# Antibody variants against an HTH cro/C1-type domain

A tyrosine in a short loop between two helices lay at the centre of this site on the target, an HTH cro/C1-type domain-containing protein from the Terrabacteria group. The starting binder, an antibody Fv, surrounded it with heavy-chain loops. All structures and binding effects described here were computed, and would need testing at the bench.

Target sequence: MFWGVGKKRSKVGKLIDRMGYTQEDLAKASKVSRNTVSKICSDPDYLPSGSVIKKIMKAIRKIDEGAKTEDYFDI

Starting Fv: VH: EVTLKESGPALVKPTQTLTLTCTFSGFSSPASILRIGWIRQPPGKALEWLANINLWDLEYYNPSLKNRLTISKDTSKNQVVLTMTNMDPVDTATYYCARLHSFLIVVWGQGTMVTVSS VL: DIQMTQSPSSLSASVGDRVTITCLASEDIDNKLAWYQQKPGKAPKLLIYAADTLESGVPSRFSGSGSGTDYTLTISSLQPEDFATYYCQQTYTSSITFGGGTKVEIK

Predicted starting complex, target first:
Amino acid sequence: MFWGVGKKRSKVGKLIDRMGYTQEDLAKASKVSRNTVSKICSDPDYLPSGSVIKKIMKAIRKIDEGAKTEDYFDI
Amino acid sequence: EVTLKESGPALVKPTQTLTLTCTFSGFSSPASILRIGWIRQPPGKALEWLANINLWDLEYYNPSLKNRLTISKDTSKNQVVLTMTNMDPVDTATYYCARLHSFLIVVWGQGTMVTVSS
Amino acid sequence: DIQMTQSPSSLSASVGDRVTITCLASEDIDNKLAWYQQKPGKAPKLLIYAADTLESGVPSRFSGSGSGTDYTLTISSLQPEDFATYYCQQTYTSSITFGGGTKVEIK
């Protein structure tokens, strides 16, 4: 059985890891479900709904003031 | 480099409320102050985590003490304040302010000794 | 809450000795473990995080190892400045917990 040893991280996932935040922190701060935040952080190819992107970006801008949506999501 | 300085009373009577203030400086941006918390250490005893608060104002408390603790942040003054109610002689300890990265303590203040006695 | 059991509670050693301190977590903490050094009258200082990663400026005689529930701090050749109390901490959950400490004394 092959076990993955590396943790895939999206740009959002890399940001919170670098800044010392958790996925639970982001879920609470953005008011997005833990499952959706986990997908956002772990799957670089996942593109959530426009309303979820807005909530995530509002939280991100508190820790990355100049953040643009395209810095973190492929749109 | 981030520095942390605790301030508050050295002596508190039983049943009184303790208020401790942590003043932080030396950071390059507000985002570099990710999480500030409090740890205490009774004389000759182990470390005990109390609470922390982050830039999103999310508050985390030691479950055994959460009914007695309130943590708050005033970014305009670069301060984090801890309030602990109903103090008892067993709460006599050195109280440390700390900067956390996630749940890792990366910077400790010098600590302030608080004695609880009649 | 994750309980951290640290052993021994104290030990005596001579300069040049190899010293080993253990820390057991009550459940798997995925290498989310830190070690701190505290000298009398001083605040603790971070030595090791993520089980095996030395903090900047920490001498290479300090090393960390372990996984799952079992973790170890090793000082390969004890120096006079290493006589202190050492604490482990799990950094896995928001309910932060520490080991009881290990006092390392001069023999």
């Amino acid at each position: 059985m092959f076990w993955g040893v590396g943790k895939k991280r999206s740009k959002v996932g890399k940001l919170i890891d670098r800044m010392g935040y958790t996925q639970e922190d982001l879920a609470k701060a953005s008011k997005v479900s833990r499952n959706t935040v986990s997908k956002i952080c772990s799957d670089p190819d996942y593109l959530p709904s426009g309303s979820v992107i807005k909530k995530i970006m509002k939280a991100i801008r508190k820790i990355d003031e100049g953040a643009k949506t395209e810095d973190y999501f492929d749109i | 480099e981030v520095t942390l300085k605790e301030s508050g009373p050295a002596l508190v009577k039983p049943t009184q409320t303790l208020t401790l203030t942590c003043t932080f400086s030396g950071f390059s941006s507000p985002a570099s102050i990710l999480r500030i918390g409090w740890i205490r250490q009774p004389p000759g005893k182990a470390l005990e985590w109390l609470a922390n608060i982050n830039l999103w104002d999310l508050e985390y408390y030691n479950p055994s003490l959460k009914n007695r603790l309130t943590i708050s942040k005033d970014t305009s003054k670069n301060q984090v304040v801890l309030t602990m109610t109903n103090m008892d002689p067993v709460d006599t300890a050195t109280y440390y302010c700390a900067r956390l990265h996630s749940f890792l303590i990366v910077v400790w203040g010098q600590g302030t000794m608080v004695t609880v006695s009649s | 809450d994750i309980q951290m059991t640290q052993s021994p509670s104290s030990l005596s050693a001579s300069v040049g000795d190899r010293v080993t301190i253990t820390c057991l977590a009550s459940e798997d903490i995925d290498n989310k473990l830190a070690w701190y050094q505290q000298k009398p009258g001083k605040a603790p200082k971070l030595l090791i995080y993520a089980a095996d990663t030395l903090e900047s400026g920490v001498p290479s005689r300090f090393s960390g190892s372990g996984s799952g529930t079992d973790y170890t701090l090793t000082i390969s050749s004890l120096q006079p400045e290493d006589f202190a109390t050492y604490y482990c901490q799990q950094t896995y959950t928001s309910s932060i917990t520490f080991g009881g400490g290990t006092k390392v004394e001069i023999k």

Heavy- and light-chain residues carry the prefixes H: and L:, and target residues, such as that tyrosine, Y21, carry none. Numbering is sequential along each chain. Each variant was made from, and compared with, the current lead, the best-ranked design up to that point.

## Round 1: H:L34G

H:L34, in CDR-H1, rested against M19 and Y21. Replacing it with glycine improved predicted binding, and the variant became the current lead. Glycine only grazed those residues, but the backbone of nearby H:A31 gained a hydrogen bond to Y21. Removing the side chain probably let the loop settle closer to the tyrosine.

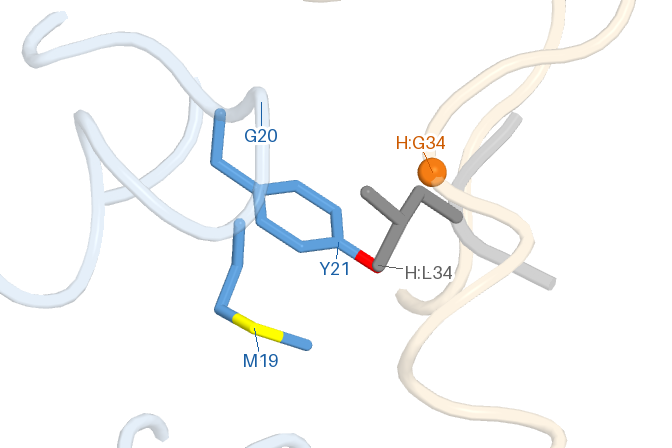
H:L34G beside M19, G20 and Y21, with the old side chain in gray, the new residue in orange and target residues in blue. Only one of the repeated predictions is pictured each time, with dashes for its possible hydrogen bonds; the description keeps to bonds found in a majority of the models.

## Round 2: H:L55M

Methionine replaced the CDR-H2 leucine that lay against Y21, K62 and I63. The mutation was predicted to be neutral and was not kept. Methionine made only a glancing contact with Y21, and H:Y60 lost its contact with E24. The contacts do not explain why these losses cost so little.

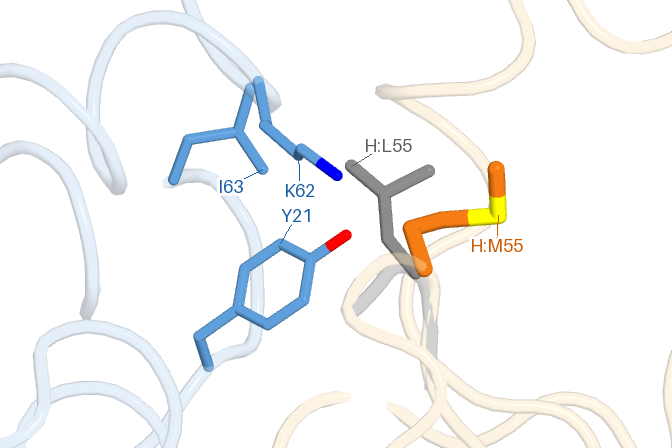
H:L55M with Y21, K62 and I63.

## Round 3: H:W56Y/L:Y49F

H:W56, in CDR-H2, sat among Y21, D25, L26, A29, A59, K62 and I63 and hydrogen-bonded to the A59 backbone, while the framework residue L:Y49 touched M1. With tyrosine and phenylalanine in their respective places, predicted binding was reduced, and both were dropped.

H:Y56 kept the hydrogen bond but no longer reached D25, L26 or I63. H:L55 also lost I63, and L:F49 had no lasting target contact. The smaller ring at H:56 probably filled the space between the helices less well, although neither mutation was tested alone.

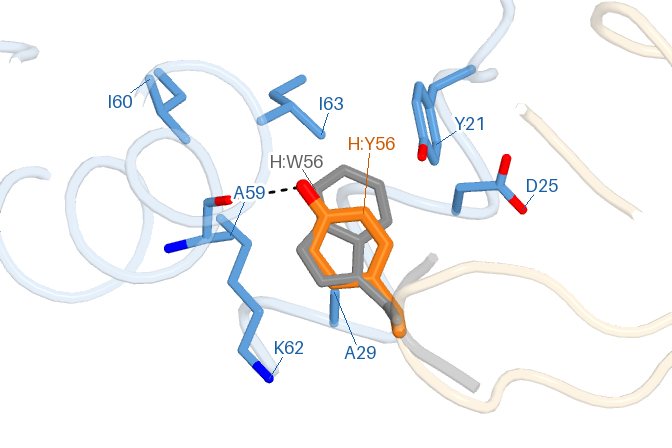
H:W56Y among Y21, D25, A29, A59, K62 and I63.

## Round 4: H:H101K

In CDR-H3, H:H101 touched W3 and G20 and formed hydrogen bonds to W3 and the D17 backbone. Lysine here was predicted to weaken binding, so histidine stayed. Lysine retained only the G20 contact, and H:Y60 lost E24. A flexible chain may have been a poor substitute for a ring that both lay against W3 and bonded to it.

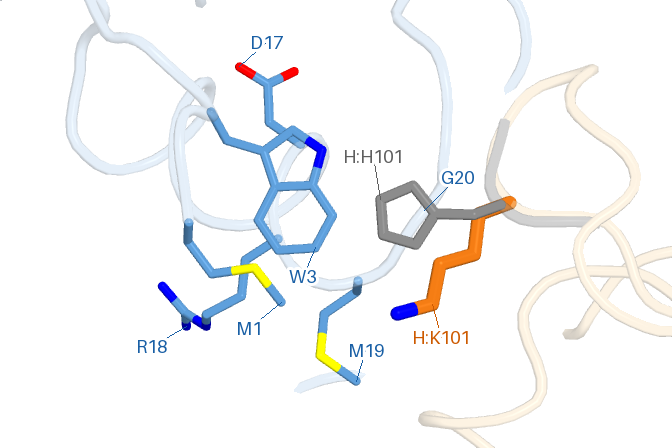
H:H101K near W3, D17 and G20.

## Round 5: H:L58V

The CDR-H2 leucine lying along D25 and K28 was shortened to valine. By the model, this variant was more likely to bind, and it took over as the current lead.

Valine touched K28 and A29, and H:Y60 gained a hydrogen bond to the D25 backbone. A close approach between two positive charges, L:K32 and K7, disappeared, as did the H:W56 contact with L26 and the H:H101 bond to D17. The compact side chain may have seated CDR-H2 better along the helix.

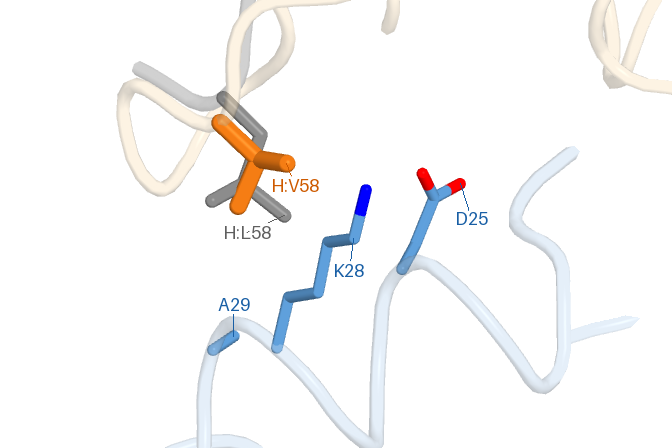
H:L58V alongside D25, K28 and A29.

## Round 6: H:R35S

H:R35, in CDR-H1, formed a salt bridge with D25. Its replacement by serine was predicted to be beneficial and was carried forward. Serine made no persistent target contact, while H:Y60 gained one with K28. A salt bridge does not always repay the cost of stripping water from its charges and fixing a long side chain in place, which may have been the case here.

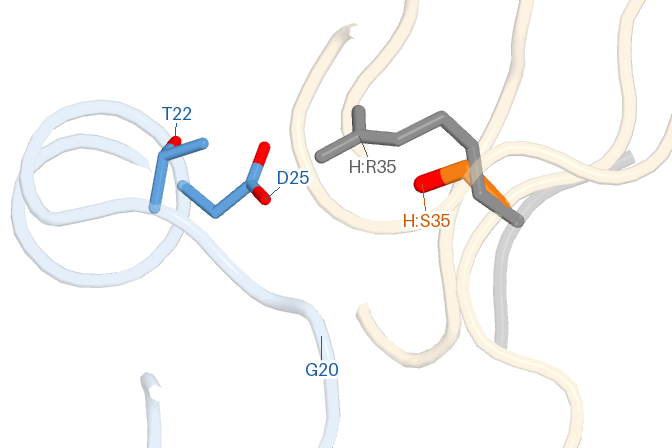
H:R35S with G20, T22 and D25.

## Round 7: H:H101P

In the current lead, H:H101 touched G20 and once more bonded to the D17 backbone. Proline reduced predicted binding and was set aside. It kept the G20 contact without the D17 bond. H:G34 lost a backbone hydrogen bond to Y21, although H:W56 reached L26 and H:S102 gained a bond to the G20 backbone. Proline restricts the main chain, so it may have altered how the loops met the target.

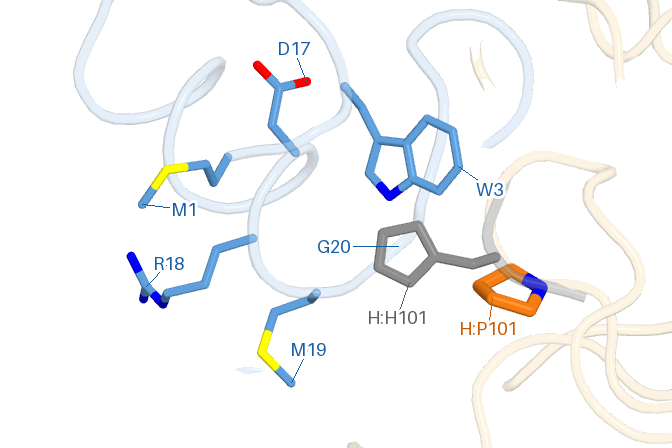
H:H101P near D17, M19 and G20.

## Round 8: H:S102G

Glycine replaced the CDR-H3 serine whose backbone hydrogen-bonded to that of G20. Predicted binding fell sharply, and serine was retained. The bond to G20 survived and H:W56 gained L26, but H:G34 lost its bond to Y21. Extra flexibility may have unsettled the loop, though the contacts alone hardly account for so large an effect.

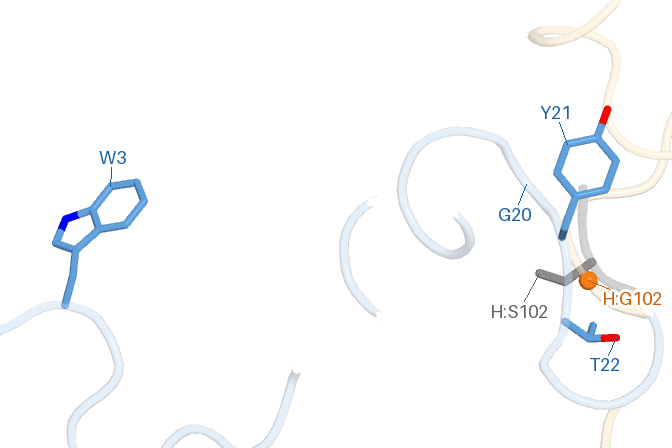
H:S102G beside G20, Y21 and T22.

## Round 9: H:H101K

Lysine was tried again, now in a lead where H:H101 engaged G20 and the D17 backbone but not W3. Predicted binding was essentially unchanged, and the current lead stood. As before, lysine touched only G20. The contrast with round 4 suggests that the histidine mattered more when it also contacted W3.

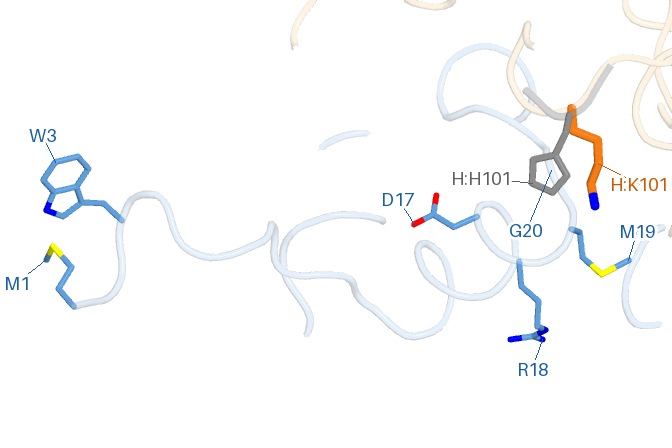
H:H101K with W3, D17, M19 and G20.

## Round 10: H:G34V

H:G34 hydrogen-bonded to Y21 through its backbone. Valine here made the design far less likely to bind, by the model, and was not adopted. Its own backbone bond persisted, but H:A31 lost both its bond to Y21 and its contact with I63. New contacts of H:W56 with L26 and H:Y60 with D25 did not compensate. Like the original leucine, valine probably held part of CDR-H1 away from the target.

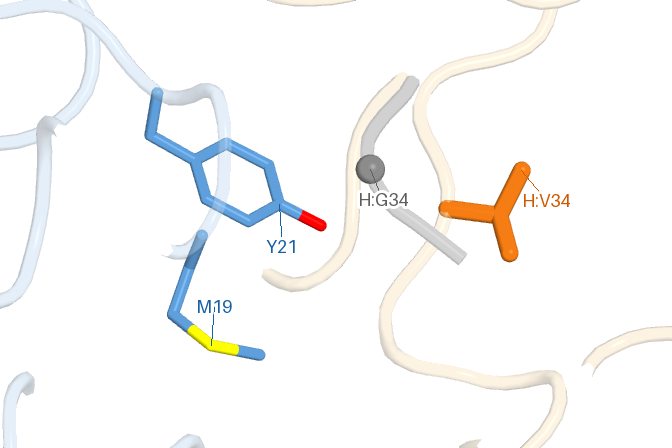
H:G34V next to M19 and Y21.

## Round 11: H:G34E

The same glycine, with its backbone bond to Y21, was changed to glutamate. This was predicted to be strongly deleterious, so glycine remained. The complex could not be modelled reliably, leaving no contacts to interpret. Plausibly, a bulky, charged side chain fitted badly in the tight space beside M19 and Y21.

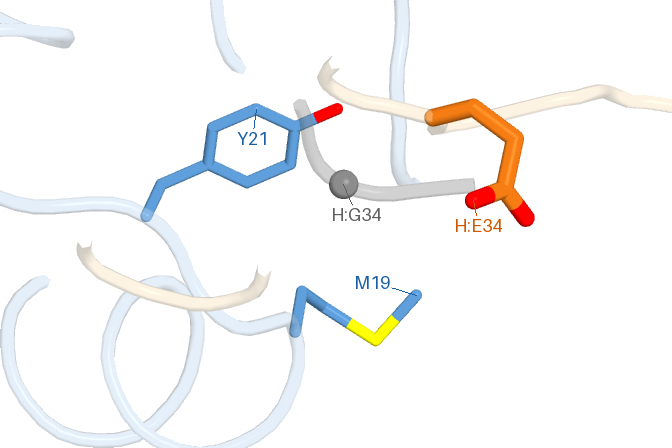
H:G34E with M19 and Y21.

## Round 12: H:L100Y

H:L100, in CDR-H3, only brushed G20. Swapping it for tyrosine left predicted binding about the same, and leucine stayed. The tyrosine found no stable partner on the target, which suggests that this position lay at the margin of the interface.

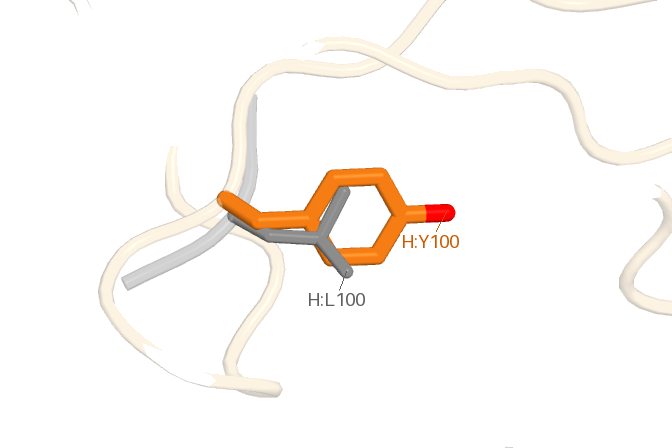
H:L100Y, with no target residue near enough to be drawn.

## Round 13: H:A31Y

H:A31, in CDR-H1, nestled against I63 and bonded to Y21 through its backbone. Tyrosine was predicted to weaken binding greatly and was discarded. It touched M19, I63 and D64, while H:W56 gained L26 and H:Y60 gained D25, but the backbone bond to Y21 was gone. The large ring probably displaced the loop, trading a well-placed hydrogen bond for less useful surface contact.

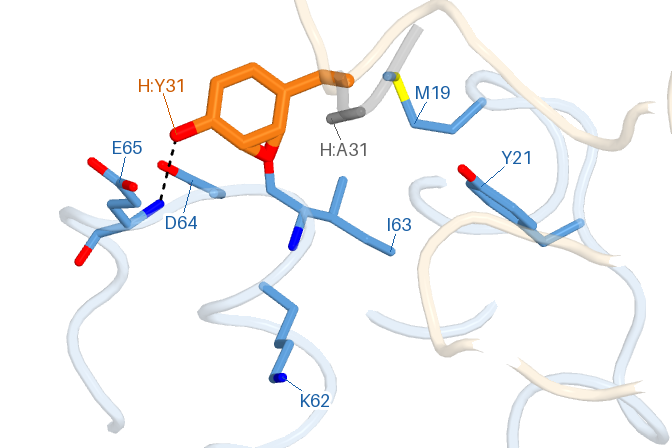
H:A31Y among M19, Y21, I63 and D64.

## Round 14: H:H101F

Phenylalanine replaced the histidine that touched G20 and bonded to the D17 backbone. The predicted effect was neutral, and the current lead was kept. The new ring lay against M19 and G20 without the hydrogen bond. Together with round 9, this suggests that the D17 bond was dispensable in this background.

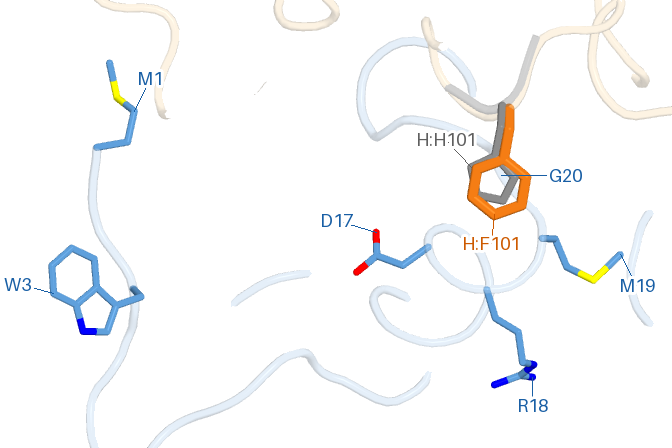
H:H101F beside D17, M19 and G20.

## Round 15: H:L55I/H:F103N

H:L55 contacted Y21, K62 and I63, and H:F103, in CDR-H3, leaned on T22. Changing them to isoleucine and asparagine improved predicted binding, and both were kept. Isoleucine held the same partners, asparagine scarcely reached T22, and H:Y60 gained contact with D25. A better hydrophobic fit at H:55 or a more polar residue at H:103 could have helped, but their effects were not separated.

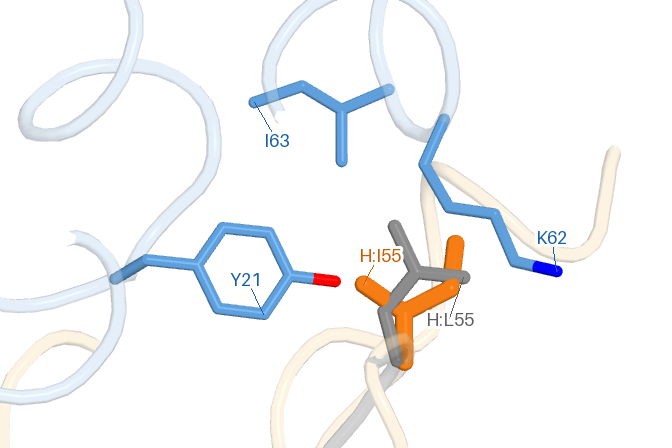
H:L55I against Y21, K62 and I63.

## The combined design: H:L34G/H:R35S/H:L55I/H:L58V/H:F103N

The round 15 variant ranked best overall, with predicted binding far better than that of the start and a confidently modelled interface.

Final Fv: VH: EVTLKESGPALVKPTQTLTLTCTFSGFSSPASIGSIGWIRQPPGKALEWLANINIWDVEYYNPSLKNRLTISKDTSKNQVVLTMTNMDPVDTATYYCARLHSNLIVVWGQGTMVTVSS VL: DIQMTQSPSSLSASVGDRVTITCLASEDIDNKLAWYQQKPGKAPKLLIYAADTLESGVPSRFSGSGSGTDYTLTISSLQPEDFATYYCQQTYTSSITFGGGTKVEIK

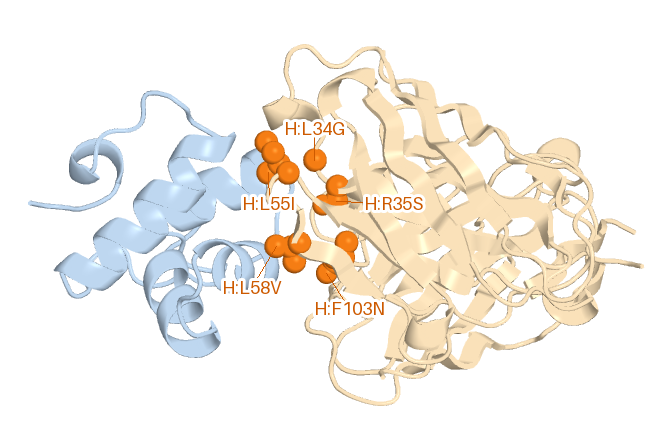
The whole final complex, with the target in pale blue, the binder in pale orange and side chains that differ from the start as orange spheres.

## What the predictions favor

The predictions favor a binder that brings its backbone close to G20 and Y21. That calls for small residues in CDR-H1, alanine at H:31 and glycine at H:34, both of which bonded to Y21 through the main chain. It also calls for serine at H:102, which bonded to the backbones of G20 and Y21.

CDR-H2 supplied most of the packing. The favored set was tryptophan at H:56 between the helices, an aliphatic residue at H:55 against Y21, K62 and I63, and compact valine at H:58 against K28 and A29. H:N54 and H:Y60 hydrogen-bonded to D25, L:S94 bonded to E24, and L:D30 formed a salt bridge with K7, though none of these was varied. The like-charged L:K32 again lay near K7 in the final model.

H:100 tolerated tyrosine, and H:101 tolerated lysine or phenylalanine once it no longer engaged W3. The predictions argue against larger side chains at H:31 or H:34, glycine at H:102, proline at H:101 and, less certainly, a smaller ring at H:56. At H:35 they prefer small, neutral serine to arginine, even at the price of a salt bridge.